# A nanobody at the serine of a carrier domain

One serine stands out on the carrier domain-containing protein from Actinokineospora. It sits in an Asp-Ser-Leu motif, where carrier domains typically receive their phosphopantetheine arm. Here a nanobody is varied against that surface. All structures are computed, and every effect on binding is a judgment drawn from those models, not a measurement.

Target: MSFDEWKPVLVSIGLSEDEVTPEATREEAGLDSLALMELSLVLRQRFGVVVTDEEMHEATTVAEVVELVDARRAG

Starting nanobody: QVKLEESGGGLVQAGGSLRLSCAASERISSRYGMAWFRQAPGAEREFVAVISMSRGRTYYADSVKGRFTISRDNAKVTVYLQMNNLKREDTAVYFCAVMNLFKGPLGVENVDYWGQGTQVTVSS

Folding the sequences together gives this model.
């Protein structure tokens, strides 16, 4: 899936659409520990994707989080 | 340097309620959460609840879900813990904490500032 296809998933957990851009840092987009815990649950439940919040803490930007997630989707 | 001052602790009978307050000496930036931890006699300090300063997202330890509520004021300098249906096992010193939410998992290792603690004692 592209970034534009993953963006609605990020917005669904409460992130601001205007702040969710590929270049944004996790801090700028609001992807803190609590958001990552929720994202991890949503990824498992909706997409069968297994990525821990701990793994996503390694990413600096939103694009890096999405890249990690999409790679784990087998793709 | 952030200083945290807890209040509201005391003695209460089982089934009762208490409301703890924690005042920070300055506004806490959006990268942090304000949290409560507790330490029972002979035990390690354990996480209770956290609220993010950015959006007010909350998270609770399983042992307190449905009984405790964390909230904050609009100035983002005071956080509260409403504790309902208190049990003897809730007896502990309760510590206010400021946590960096971008460093890693929720735990003592990511707490930047601690309060002095306030005693909560639940009697039968």
């Amino acid at each position: 899936m592209s970034f534009d296809e993953w963006k609605p998933v990020l917005v669904s957990i409460g992130l601001s659409e205007d702040e969710v851009t590929p270049e944004a840092t996790r801090e700028e987009a609001g992807l803190d520990s609590l958001a990552l815990m929720e994202l991890s649950l949503v990824l498992r439940q909706r997409f069968g994707v297994v990525v821990t919040d701990e793994e996503m803490h390694e990413a600096t930007t939103v694009a890096e989080v999405v890249e990690l997630v999409d790679a784990r989707r087998a793709g | 340097q952030v200083k945290l001052e807890e209040s509201g602790g005391g003695l209460v009978q089982a089934g009762g309620s208490l409301r703890l307050s924690c005042a920070a000496s300055e506004r806490i930036s959006s990268r942090y959460g304000m949290a409560w931890f507790r330490q029972a006699p002979g035990a390690e300090r354990e996480f209770v609840a956290v609220i993010s300063m950015s959006r007010g997202r909350t998270y609770y330890a399983d042992s307190v879900k449905g009984r405790f509520t964390i909230s904050r004021d609009n100035a983002k300098v005071t956080v509260y813990l409403q504790m309902n249906n208190l049990k003897r096992e809730d007896t502990a010193v309760y510590f206010c904490a400021v946590m960096n939410l971008f460093k890693g998992p929720l735990g003592v290792e990511n707490v930047d500032y601690w309060g002095q603690g306030t005693q909560v004692t639940v009697s039968s």

Numbering runs sequentially along each chain, making that serine the target's Ser33. Every change is to the nanobody, and each variant is built on the best design so far and compared with it.

## Around the target's Ser33 and Leu34

The first variant puts methionine in place of Arg57 in CDR2 and threonine in place of Leu106 in CDR3. The arginine lies against the target's Leu34 and Ala35, hydrogen-bonds to Ile13's backbone and forms a salt bridge with Glu38. The leucine touches Leu34 and Met37. Predicted binding is worse. Methionine keeps only the nonpolar contacts and threonine hardly reaches its partners, so either change could be responsible.

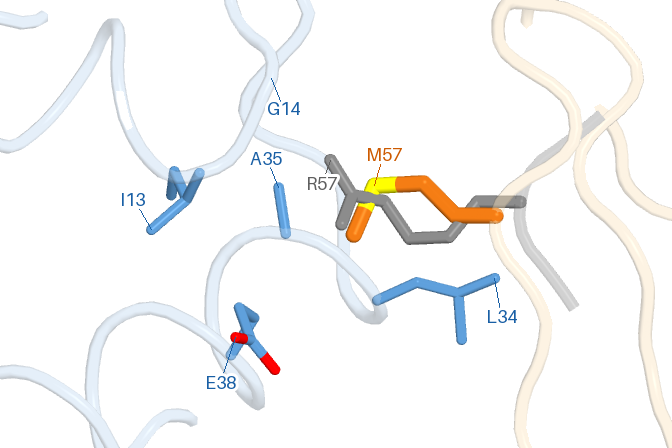
Methionine in place of Arg57 near the target's Ile13, Leu34, Ala35 and Glu38, with the old side chain gray, the new one orange and target residues blue. Dashes in these pictures mark polar contacts in a single prediction; the text goes by what most predictions agree on, which may be fewer bonds.

Next comes isoleucine in place of CDR3's Leu101, which rests against the target's Asp32 and hydrogen-bonds through its backbone to Ser33. The computed effect on affinity is severely detrimental. Those contacts all survive, so they don't explain it. Perhaps the site needs leucine's particular shape.

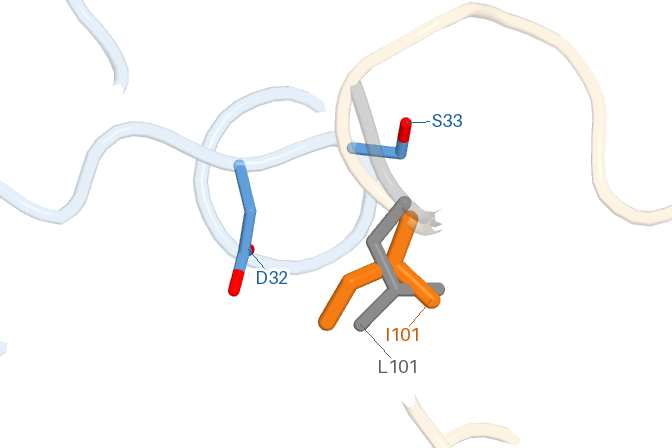
Isoleucine in place of Leu101, beside the target's Asp32 and Ser33.

With leucine in place of CDR2's Tyr59, which touches the target's Met37, affinity is expected to stay put. Leucine meets both Leu34 and Met37, suggesting that this greasy patch doesn't require an aromatic ring. The starting design stays.

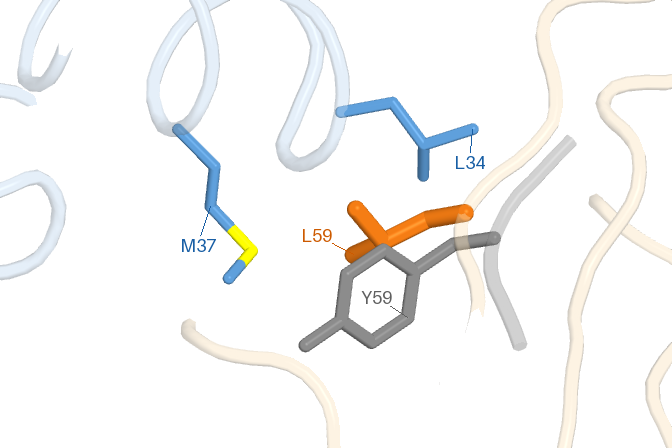
Leucine in place of Tyr59, with the target's Leu34 and Met37.

Valine in place of Ser52, a CDR2 residue that only grazes the target's Asp32 and Leu34, gives weaker modelled binding. Valine gets no closer, and the nanobody's Arg55 loses a hydrogen bond to Gly14's backbone. A nonpolar group may be a poor neighbor for the charged aspartate.

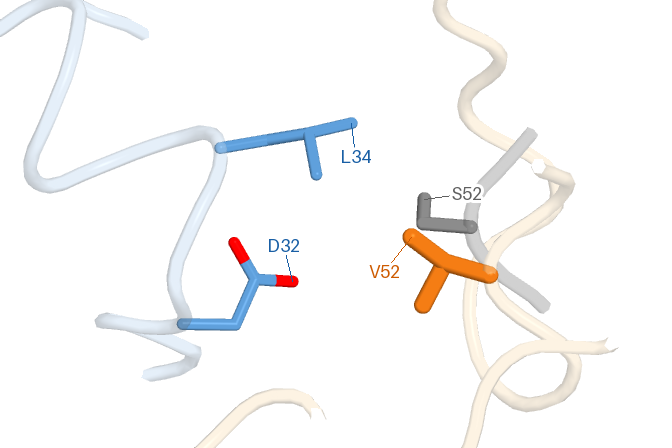
Valine in place of Ser52, near the target's Asp32 and Leu34.

Another variant combines tyrosine in place of CDR2's Val50, which contacts the target's Leu34, with threonine in place of CDR3's Gly104, whose backbone hydrogen-bonds to Ser33. The predicted effect is detrimental. Both contacts persist, but the nanobody's Arg57 comes away from Leu34 and Ala35, possibly crowded out by the larger ring.

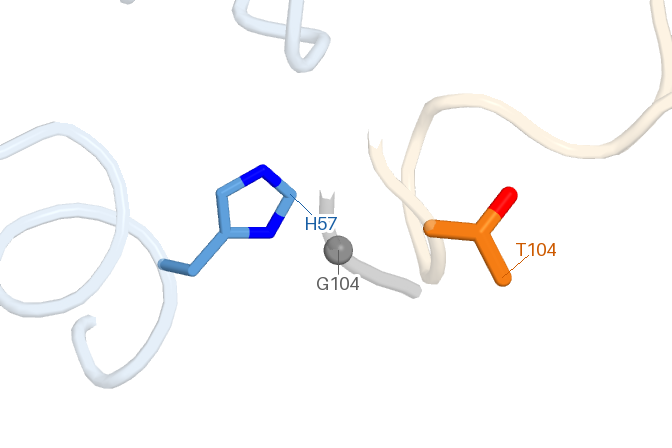
Threonine in place of Gly104, with the target's His57.

## CDR3, from the target's Arg26 to His57

The nanobody's Phe102 spreads across the target's Arg26, Glu27, Leu31 and Asp32. With leucine in its place, computed affinity falls. The backbone hydrogen-bonds to Arg26 and His57, but the side chain covers only Glu27 and Asp32. A broad ring seems to fill this surface better.

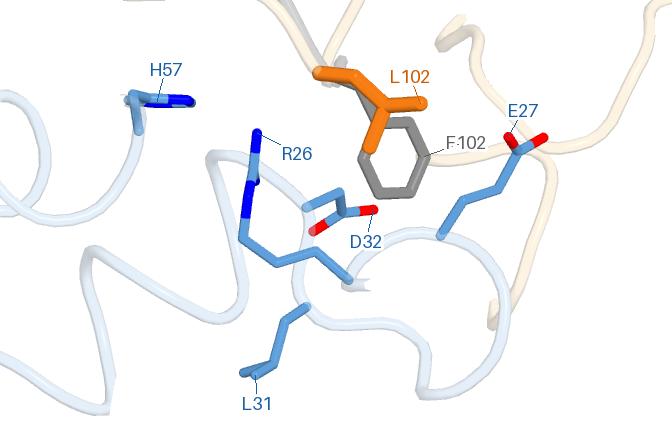
Leucine in place of Phe102, among the target's Arg26, Glu27, Leu31, Asp32 and His57.

Threonine in place of Gly104, the residue bonded to the target's Ser33, now appears alone. Predicted binding is on par with the best design so far. Threonine leans on His57, while the nanobody's Lys103 takes over the backbone bond to Ser33. The change is not kept, but it points to tyrosine at 50 as the likelier problem in the earlier pair.

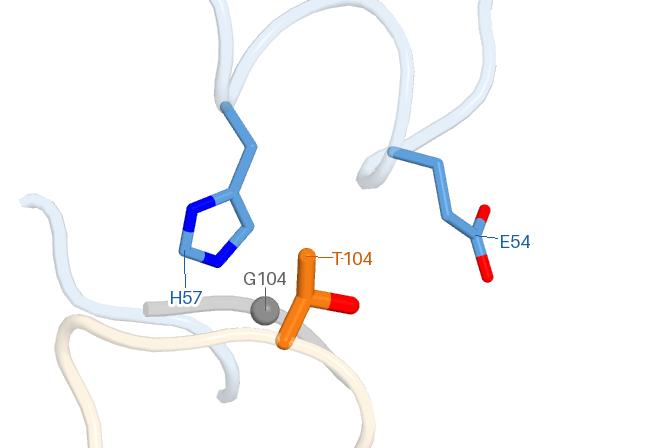
Threonine in place of Gly104, near the target's Glu54 and His57.

Glycine in place of Arg57 comes with aspartate in place of Leu101, removing side chains that meet the target's Ile13, Leu34, Ala35, Glu38 and Asp32. The expected effect is strongly detrimental, and the model cannot place the nanobody reliably. Lost arginine contacts and repulsion between the new aspartate and Asp32 are both plausible causes.

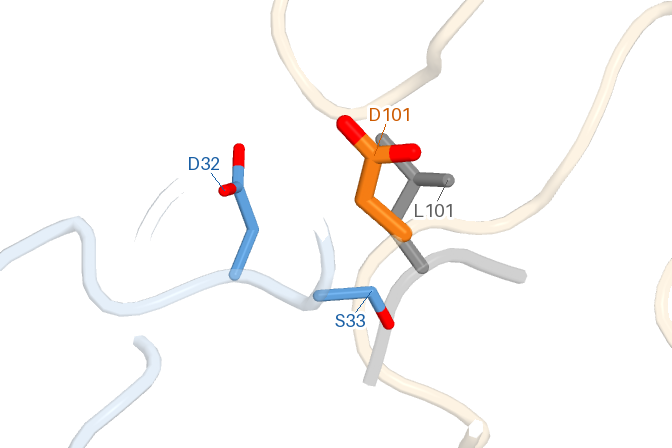
Aspartate in place of Leu101, with the target's Asp32 and Ser33.

With histidine alone in place of Leu101, next to the target's Asp32 and Ser33, predicted affinity drops sharply. No trustworthy binding arrangement emerges. A polar ring may simply not fit the space leucine occupies.

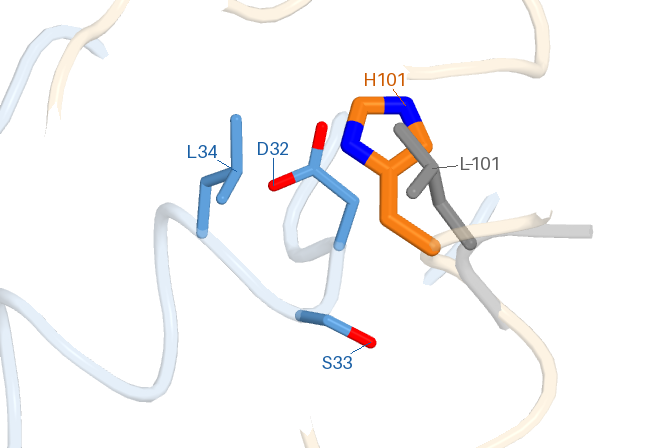
Histidine in place of Leu101, with the target's Asp32, Ser33 and Leu34.

The next variant has glutamine in place of Leu101 and aspartate in place of CDR2's Ser54, which just brushes the target's Asp32. Modelled binding is far worse. Glutamine preserves leucine's contacts with Asp32 and Ser33, while aspartate only skims Gly30. Either could hurt: one alters a sensitive position, and the other adds negative charge near an acidic surface.

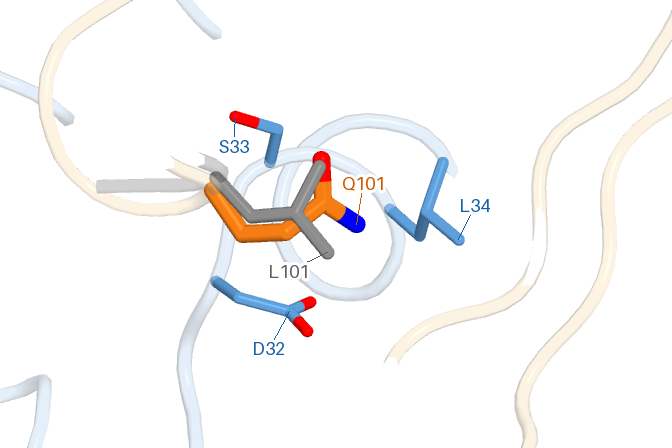
Glutamine in place of Leu101, with the target's Asp32, Ser33 and Leu34.

## The CDR2 and CDR3 loops along the acidic surface

Methionine in place of Arg55 is paired with isoleucine in place of Arg57. These CDR2 arginines form salt bridges with the target's Glu19 and Glu38 and hydrogen bonds with the backbones of Gly14 and Ile13. The computed effect is detrimental. Methionine settles against Gly14, Leu15 and Ala35, and isoleucine against Leu34. Nonpolar contact apparently cannot make up for the lost polar bonds.

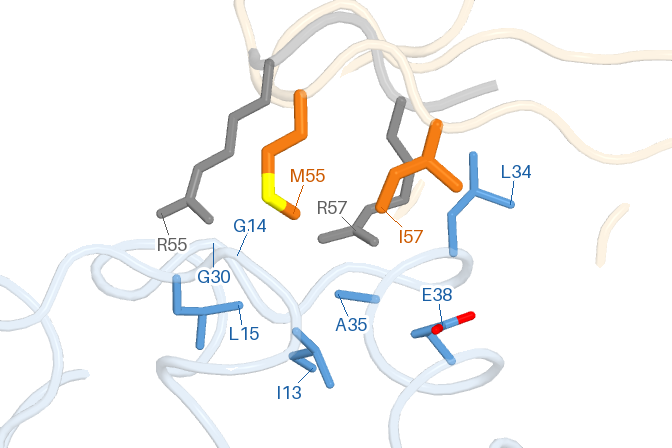
Methionine in place of Arg55 and isoleucine in place of Arg57, near the target's Gly14, Leu15, Leu34, Ala35 and Glu38.

CDR3's Lys103 has only a glancing contact with the target's His57. With proline in its place, affinity is predicted to decrease steeply. The contact stays marginal and offers no explanation. Proline restricts the backbone and lacks an amide hydrogen, so it may disturb the loop.

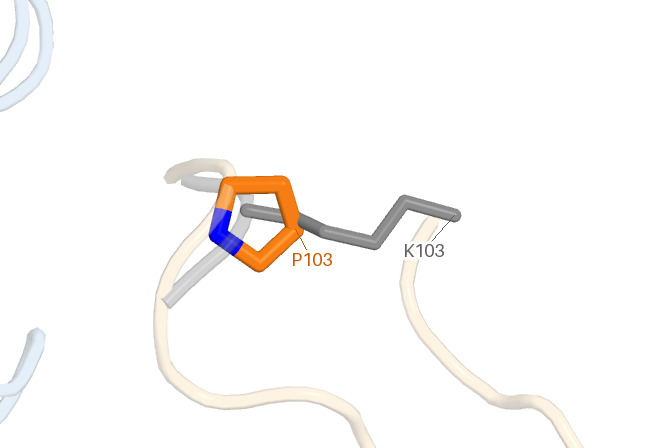
Proline in place of Lys103, with no target residue close enough to be drawn.

Asparagine in place of Ser52, on the fringe of the target's Asp32 and Leu34, gives better predicted binding and is carried forward. Its amide hydrogen-bonds to Asp32, which valine could not do and serine may be too short to do. Elsewhere on the nanobody, Ser30 gains a hydrogen bond to Glu27, and Arg55 shifts from Gly14 to Glu28's backbone and Gly30.

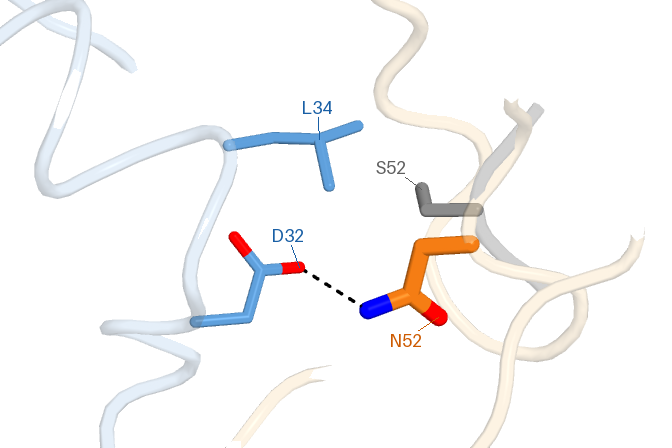
Asparagine in place of Ser52, with the target's Asp32 and Leu34.

On that design comes lysine in place of Arg55, which still pairs with the target's Glu19, together with alanine in place of CDR3's Pro105, which lightly touches Glu54 and His57. The expected effect on affinity is detrimental. Lysine keeps the salt bridge but loses the bond to Glu28. Alanine makes no lasting contact, and CDR3 loses backbone bonds to Arg26 and His57. Arginine's extra hydrogen bonding and proline's stiffness could both matter.

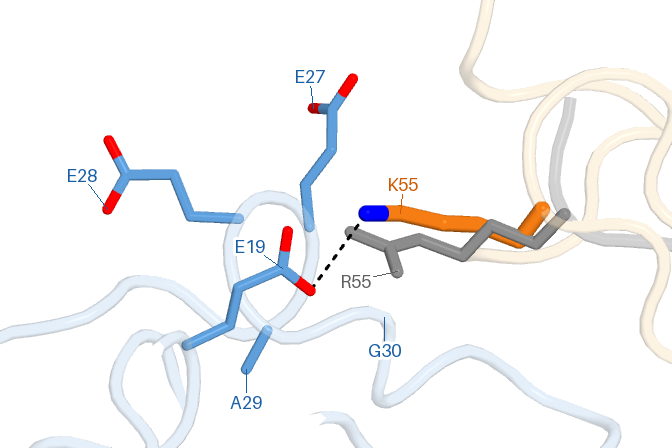
Lysine in place of Arg55, near the target's Glu19, Glu28 and Gly30.

## The surfaces flanking the motif

The nanobody's Leu106 now lies across the target's Ser33, Leu34 and Met37. With isoleucine in its place, computed affinity increases, and the change is kept. Isoleucine has the same partners, while neighboring Pro105 now rests on His57. The different branching may seat the loop more snugly.

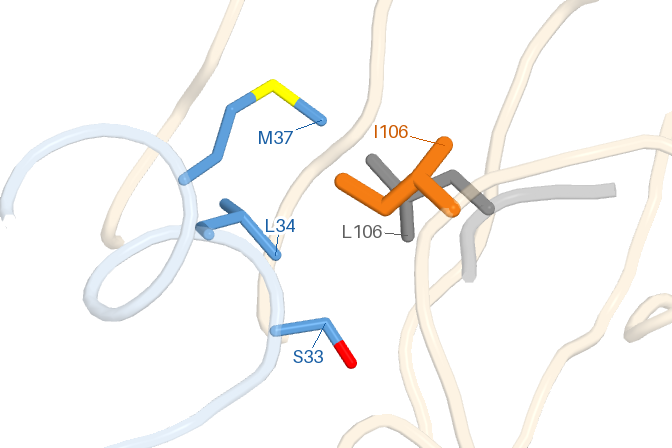
Isoleucine in place of Leu106, with the target's Ser33, Leu34 and Met37.

Leucine in place of Tyr59 returns, alongside tyrosine in place of Phe102. The old residues touch the target's Leu34 and Met37, and its Arg26, Glu27 and Asp32, respectively. Predicted binding is better, and both changes are kept. Leu59 holds the same partners, while Tyr102 adds contact with Leu31. Leucine alone was neutral on the starting design, which hints at the tyrosine, but neither is isolated here.

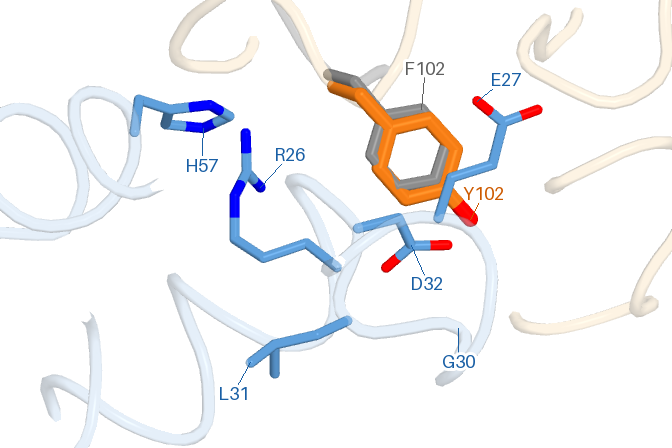
Tyrosine in place of Phe102, among the target's Arg26, Glu27, Leu31 and Asp32.

## What this target wants

The best design overall carries Asn52, Leu59, Tyr102 and Ile106. It is predicted to bind far better than the starting nanobody, with a confidently modelled interface.

Final nanobody: QVKLEESGGGLVQAGGSLRLSCAASERISSRYGMAWFRQAPGAEREFVAVINMSRGRTLYADSVKGRFTISRDNAKVTVYLQMNNLKREDTAVYFCAVMNLYKGPIGVENVDYWGQGTQVTVSS

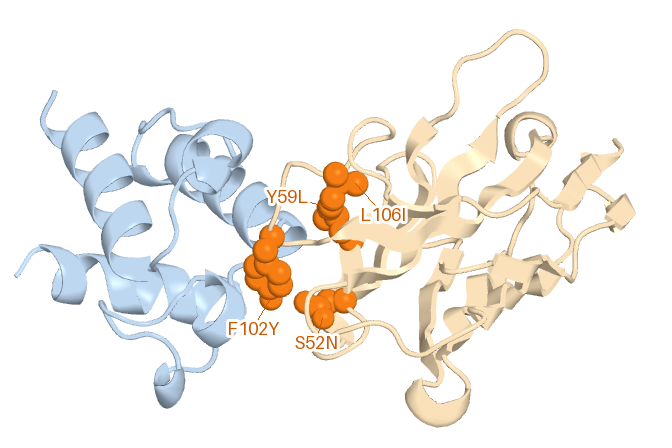
The whole final complex, with the target pale blue, the nanobody pale orange and side chains that differ from the start as orange spheres.

The predictions favor a CDR3 whose backbone hydrogen-bonds to the target's Ser33, with leucine at 101 and an aromatic ring at 102 spanning Arg26 to Asp32. Around the target's Leu34 and Met37, they favor medium nonpolar side chains: valine at 50, leucine or tyrosine at 59, and isoleucine at 106.

The acidic residues call for polar partners. The nanobody's Ser30 and Arg31 meet Glu27, Arg55 meets Glu19, and Asn52 and Arg57 both end up engaging Asp32.

The models argue against replacing Leu101, even with isoleucine, and against proline at 103, valine at 52 or leucine at 102. Less certainly, since these changes came in pairs, they discourage a bulky residue at 50 and giving up either CDR2 arginine.